The target is a DUF1795 domain-containing protein from Rhodospirillales.

Target sequence: MKVVSAFLAAMLLATSVAQAQDVKLGADFGPEGWGYRINYPVDWIKVEPTDYSVVFSGREGTAAYNTTVSIQNVHTQDSKDKPAAVMGEMARLEGRMQDQTSGLEVLTRHPFVYEKGGVKITGGQMVAEFSRRGDEFRQWIVILPRPKAPVLHVWIFTGPAEDFPQALPTARAMLESLTIKGE

Starting binder: MSELERELEELIEALEKSPEFAGDPEAYERAKRQVRRAFRELERLVNGSEVMTLLKKIVFYFFLGFPPP

Co-folded model of the target and the binder:
Amino acid sequence: MKVVSAFLAAMLLATSVAQAQDVKLGADFGPEGWGYRINYPVDWIKVEPTDYSVVFSGREGTAAYNTTVSIQNVHTQDSKDKPAAVMGEMARLEGRMQDQTSGLEVLTRHPFVYEKGGVKITGGQMVAEFSRRGDEFRQWIVILPRPKAPVLHVWIFTGPAEDFPQALPTARAMLESLTIKGE
Amino acid sequence: MSELERELEELIEALEKSPEFAGDPEAYERAKRQVRRAFRELERLVNGSEVMTLLKKIVFYFFLGFPPP
């Protein structure tokens, strides 16, 4: 089924890029010391449940209500081997999904290349689908290592599978607005 | 105890049963503080009927990695 998975990934990437360029993000988030800056829609809720983590969620009565975008800084012990740290954290997240949901299916796995302002980062991405209590959910995980610190930036877009395509252009625009500090 | 506070405590009790915290009481205590922090932030941002819906979404999507019950 590699051909089907590659087709789905290509369709998602191509469609989302075109639609993301039409989405307006009027608010920004980039506290000093967090290592990144990201934009988000002004009418979304922003909550910081922990230090160095943030969750963005659409409001009740909007198309994005059932979805979230989150970013968490994850400290690593593998600061000299960035690919290993990325693979390890991705495997940890997949294992958690496997243990706590049913019907887990990984739709795509790819590297994720970030290149902005002279900073080039190779991370990883995964799109997975799973069931809980009769409903299907989809999650897009992107992990980007900060170049000169033992920190991974873990960006996750989650929602019901039926709502995921409608919210995807906004989530992709948010991801495309993400700026990682090279230092 | 208000209805929101009762729902919060029920959510926190359900969190204790998560495999993420098995054998790690310090992780559970940290998670409780973090969930209460998110609850207080949401109380300032949204009306009461939306607080628990958003909090459950944050707890399960962000902390536990799976959708809310």

All structures and binding changes described here were predicted by computer, not measured experimentally.

## Trial 1: F63V/G65D

The binder bearing F63V/G65D outperformed the starting design in predicted binding and became the current lead. In binder helix 3, valine gave up F63's contact with target P49 and T50. D65, replacing a glycine that only grazed the target, formed a salt bridge with target R132 and a backbone hydrogen bond to R96. An acid suits this basic patch, though neither swap was tested alone.

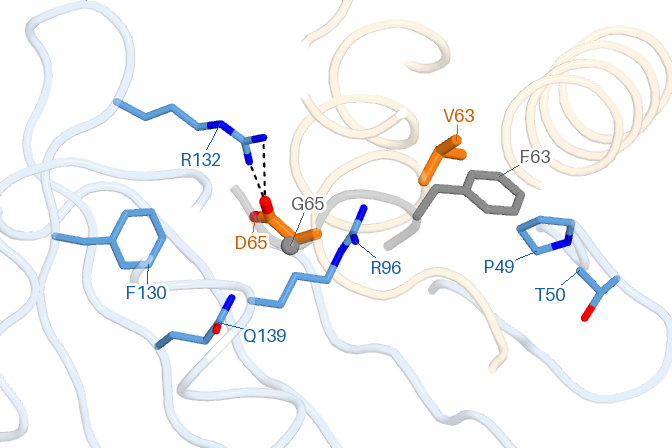
G65D and F63V near target P49, T50, R96 and R132, with old side chains gray, new ones orange and target residues blue. Dashes in these pictures mark polar contacts in a single prediction; the discussion ignores those that don't recur across predictions.

## Trial 2: K57R/L64I

K57R/L64I appeared to compromise predicted binding severely. In helix 3, arginine kept lysine's hydrogen bonds to target S57 and Y65, but traded the one to G58 for N66. I64 lost leucine's backbone bond to target R96. These modest changes did not readily explain so large a drop.

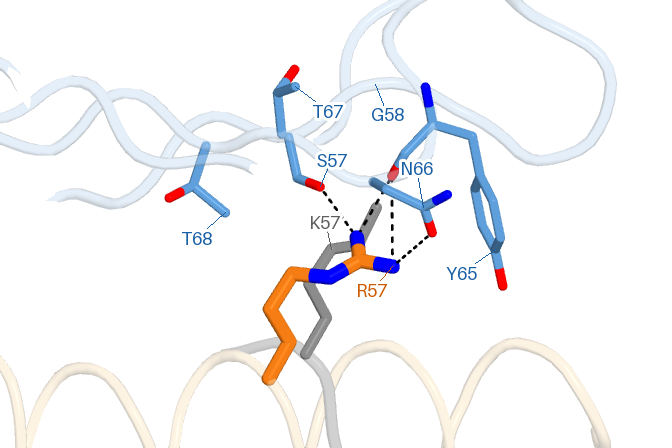
K57R beside target S57, G58, Y65 and N66.

## Trial 3: F66S/P67Q

F66S/P67Q, in the binder's tail, disfavored modelled binding. F66 had nestled against target L93, Q139, I141 and I156, while serine made no lasting contact. Q67 gave up proline's contact with target R96. A small polar residue was probably a poor cover for this largely hydrophobic patch.

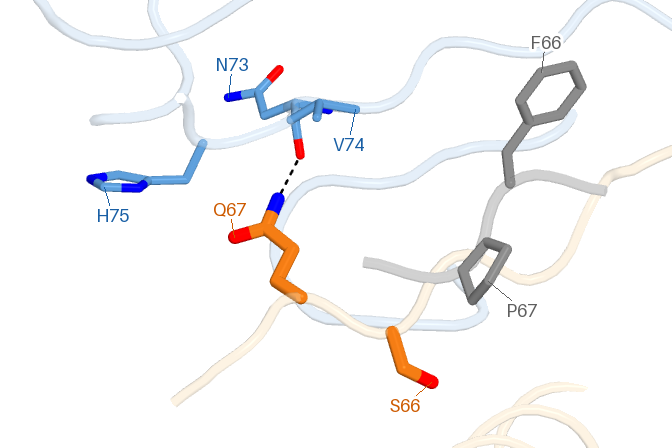
F66S and P67Q near target N73, V74 and H75, with the old binder overlaid on the new pose.

## Trial 4: F60L/Y61S

The binder bearing F60L/Y61S fell far below the current lead in predicted binding. In helix 3, L60 still touched target R132 and F137 but lost a backbone bond to R132. Y61 had spanned target N66, T68, F137, T158 and G159; serine reached only T68. The binder shifted, plausibly for want of a broad ring on this surface.

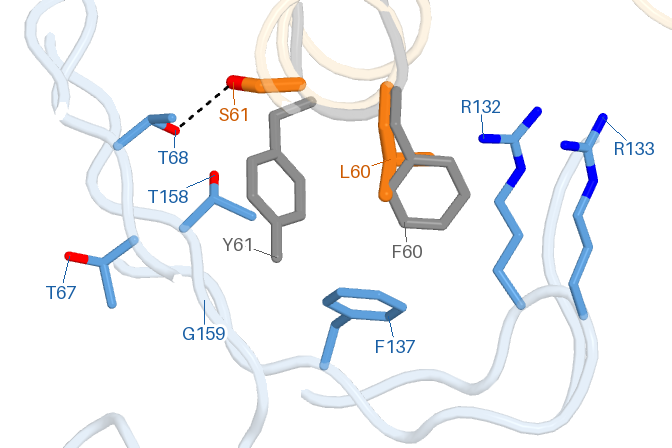
Y61S and F60L against target T68, R132, F137 and T158.

## Trial 5: L42R/E50D

L42R/E50D appeared to weaken computed binding. In helix 2, arginine abandoned leucine's hydrophobic contact with target V47. In helix 3, the shorter D50 lost a salt bridge to target R59 and a bond to the backbone of E60, while lying near E60's negative charge. The binder shifted, and either swap could have been responsible.

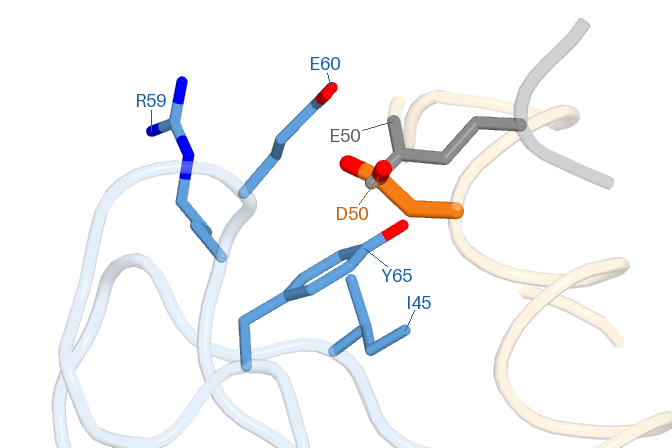
E50D near target R59, E60 and Y65.

## Trial 6: F62H/D65G/P69R

F62H/D65G/P69R worked against predicted binding. The binder's F62 had covered target P49, S53, V55 and S70, whereas the more polar histidine touched only V55. G65 surrendered the links to target R96 and R132. In the tail, R69 paired with target E89 but sat near the like-charged R92, and the new salt bridge evidently fell short of offsetting the losses.

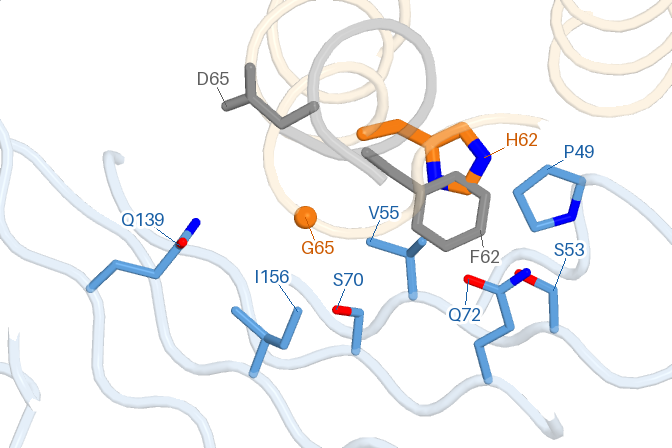
F62H and D65G near target P49, S53, V55, S70 and Q139.

## Trial 7: E41G/F62L

The binder bearing E41G/F62L greatly underperformed the current lead in the model. In helix 2, E41 had rested against target V47 and E48 and hydrogen-bonded to the E48 backbone. Glycine did neither, and it also tends to loosen helices. L62 retained only target P49, while binder F66 moved in beside target S53, S70 and Q72.

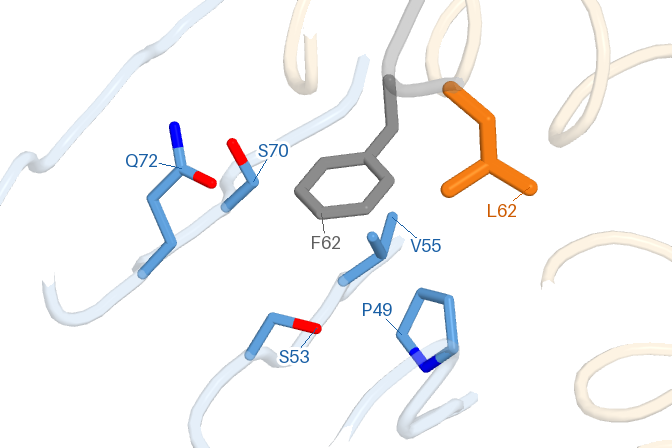
F62L near target P49, S53, V55 and S70.

## Trial 8: R37H/L42F/I58V

R37H/L42F/I58V appeared to damage predicted binding badly. In helix 2, histidine kept R37's bond to the target's E48 backbone but lost T50 and the salt bridge to D51. F42 added contact with target I45, while the smaller V58 left target V47 and V55 for P49. Histidine, shorter and mostly uncharged, probably suited this acidic loop poorly.

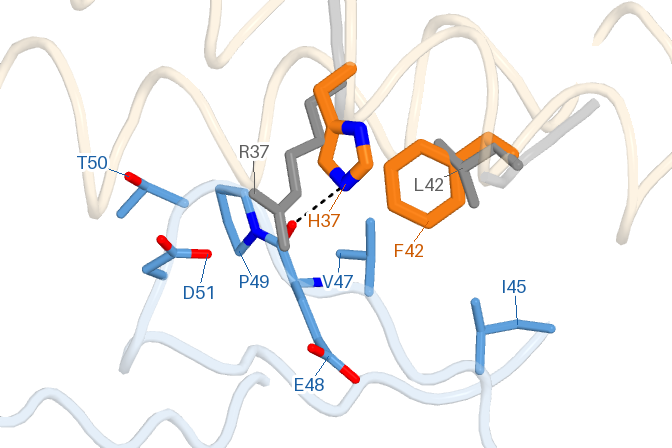
R37H and L42F beside target I45, V47, E48, T50 and D51.

## Trial 9: E41Q/D65N

E41Q/D65N favored modelled binding, and this variant became the current lead. Q41 preserved glutamate's contacts with target V47 and E48, including the bond to the backbone, without placing a negative charge near E48. That may have helped. N65 only brushed target L93, R96 and Q139, so the salt bridge to R132 was dispensable here.

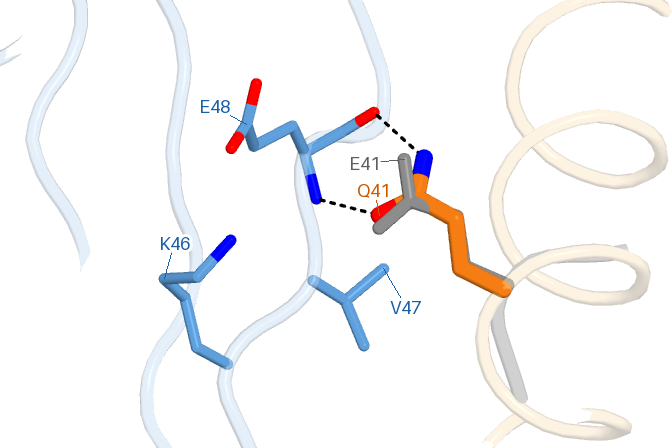
E41Q beside target K46, V47 and E48.

## Trial 10: A38Q/L64K

The binder bearing A38Q/L64K fared far worse than the current lead in predicted binding. A38, in helix 2, had grazed target V47, and L64 had made a backbone bond to target R96. The variant could not be placed reliably. Crowding at 38, or a lysine near the target's arginines, could only be guesses at the cause.

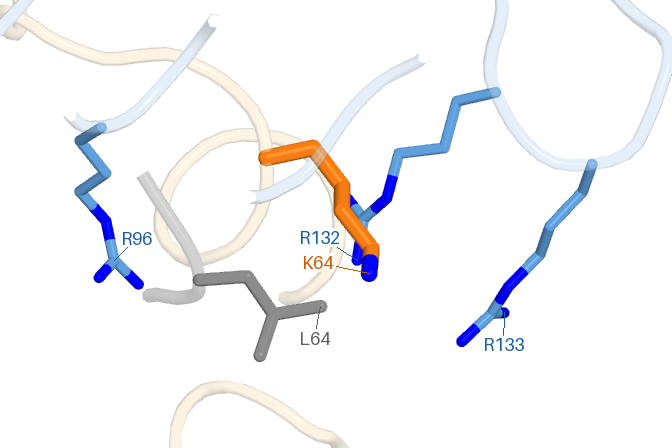
L64K near target R96, R132 and R133, with the variant overlaid on the earlier pose.

## Trial 11: E50S/N65Q

E50S/N65Q appeared neutral for computed binding and was not carried forward. S50 exchanged the salt bridge with target R59 for a hydrogen bond to E60, and removed the like-charge pairing with E60, so loss and relief may have balanced. Q65, like asparagine, made only glancing contact.

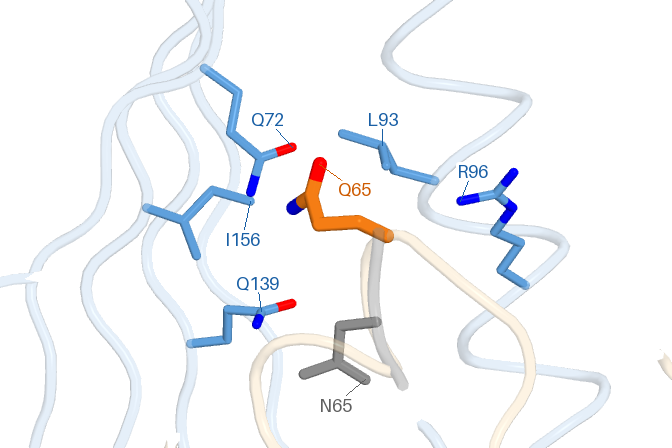
N65Q near target L93, R96, Q139 and I156.

## Trial 12: E20Y/Q41K

E20Y/Q41K strongly disfavored predicted binding. E20, in a binder loop, had touched target R96 and Q100 and formed a salt bridge with R132, which tyrosine could not supply. Lysine replaced the amide that had bonded to the target's E48 backbone. With no trustworthy pose, the new contacts were unknown.

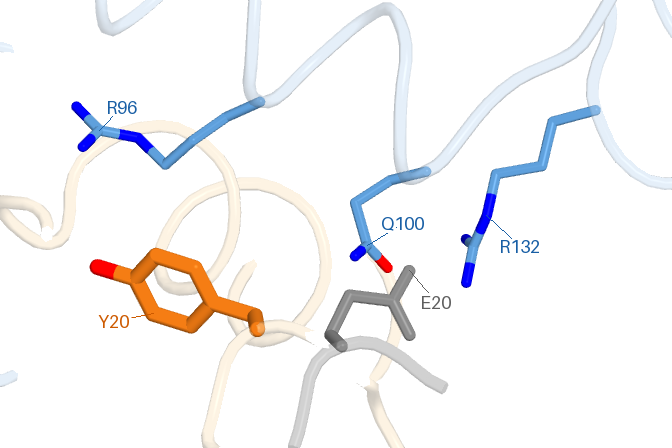
E20Y near target R96, Q100 and R132.

## Trial 13: R37K/V46S

The binder bearing R37K/V46S trailed the current lead in modelled binding. K37 held none of arginine's contacts with target E48 through D51, and S46, in the loop after helix 2, retained little of valine's contact with target I45 and R59. The binder shifted. Charge alone seemed insufficient at 37, where arginine's forked tip can donate several hydrogen bonds.

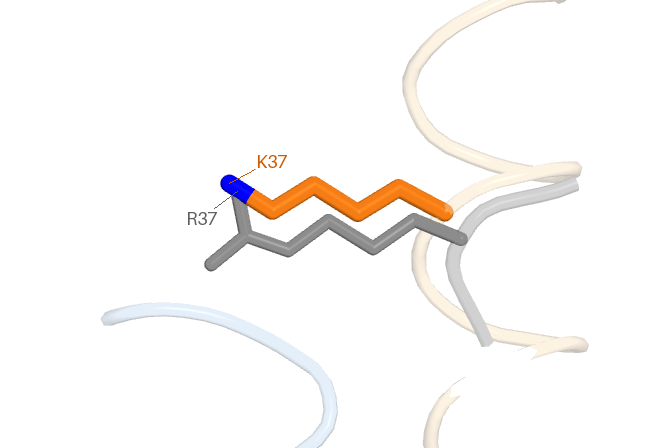
R37K, with the old binder overlaid on the new pose and no target residue close enough to draw.

## Trial 14: Q41L/K57D

Q41L/K57D appeared to undermine predicted binding severely, and no dependable pose emerged. Leucine has no side-chain group to bond with the target's E48 backbone. Aspartate, short and negative, was unlikely to reproduce K57's reach along target N66 and T68 or its bonds to S57 and Y65.

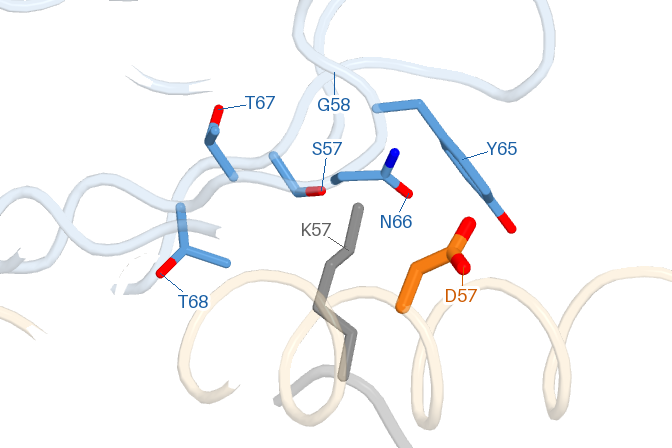
K57D near target S57, Y65, N66 and T68, with the variant overlaid on the earlier pose.

## Trial 15: F62L/L64I

F62L/L64I had a neutral influence on computed binding, so the current lead stayed. L62 kept target P49, lost S53, V55 and S70, and gained a backbone bond to R96. I64 kept its own bond to target R96 and added Q100. This tolerance cast suspicion on K57R in trial 2 and E41G in trial 7, although the background had since changed.

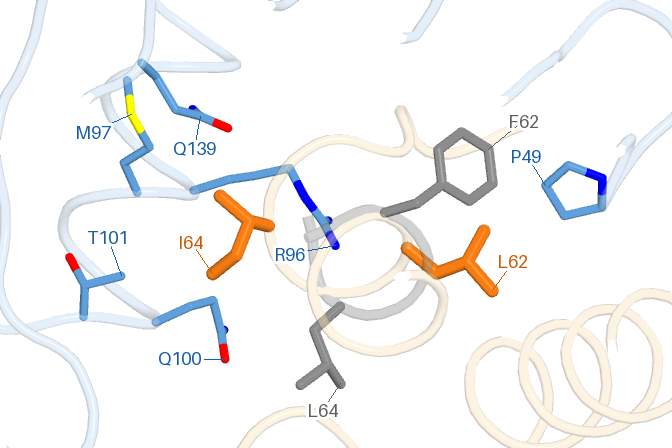
L64I and F62L near target P49, R96 and Q100, with the old binder overlaid on the new pose.

## Trial 16: R37G/Y61F

The binder bearing R37G/Y61F underperformed the current lead in predicted binding. G37 merely grazed target P49, forfeiting the bonds to E48 and D51. F61 lost tyrosine's hydrogen bond to the target's N66 backbone, but kept T68, F137 and T158 and added G159. The larger loss of contact was at 37.

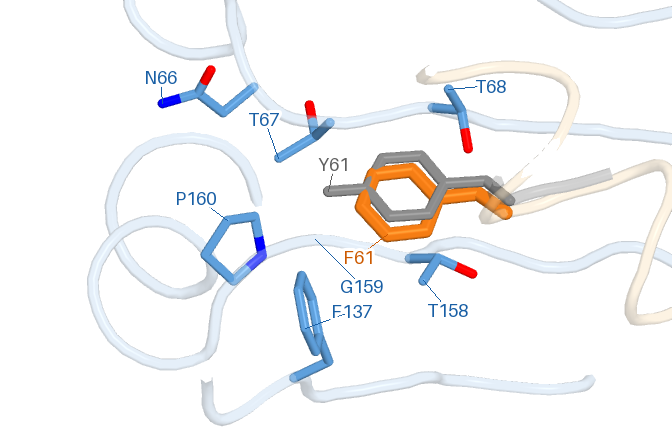
Y61F against target N66, T68, F137, T158 and G159.

## Trial 17: L45Q/G48P/Y61F

L45Q/G48P/Y61F appeared to boost predicted binding, and this variant became the current lead. In helix 2, Q45 exchanged leucine's contact with target I45 for a hydrogen bond to the K46 backbone. P48, like glycine, made no steady contact, but may have stiffened the start of helix 3. F61 sat as in trial 16, pointing to R37G as that trial's liability. No single swap could be credited with the gain.

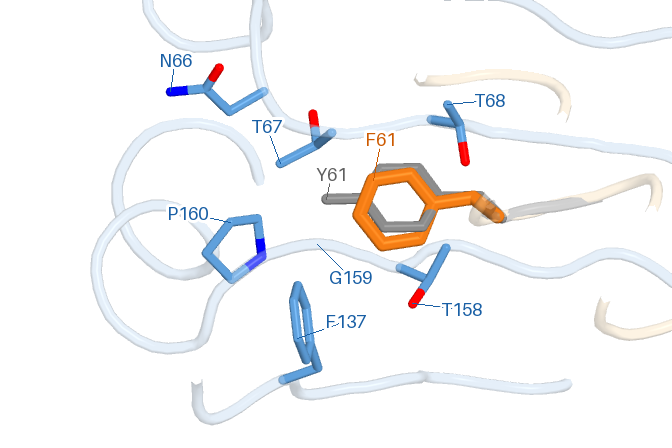
Y61F against target T68, F137, T158 and G159.

## What this target wants

The best design came from trial 17. It carried E41Q, L45Q, G48P, Y61F, F63V and G65N, and its predicted binding was far better than the starting binder's.

Final binder: MSELERELEELIEALEKSPEFAGDPEAYERAKRQVRRAFRQLERQVNPSEVMTLLKKIVFFFVLNFPPP

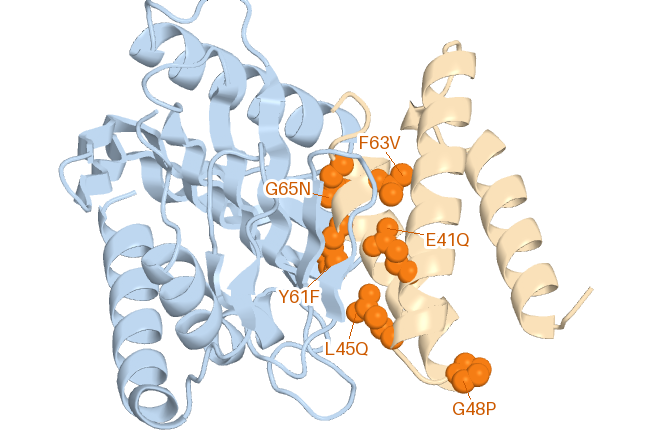
The final complex, with the target pale blue, the binder pale orange and side chains changed from the start as orange spheres.

Since swaps always came in groups, each position's preference is an inference. Along binder helix 2, the predictions favor arginine at 37 for the target's E48–D51 loop, glutamines at 41 and 45 to bond with the target's backbone, and leucine at 42 against target V47.

In helix 3 and the tail, they favor lysine at 57 near target S57 and Y65, isoleucine at 58 against target V47, and aromatic rings at 60, 61 and 66 for the surfaces around target F137, T158 and I156. Binder position 62 suits phenylalanine, though leucine can serve. An acid at binder 20 complements target R132, while 50 and 65 tolerate neutral polar residues.

The predictions argue against replacing R37 or K57, even with another base, putting glycine, lysine or leucine at 41, shrinking the rings at 61 and 66 to serine, or combining added bulk at 38 with positive charge at 64.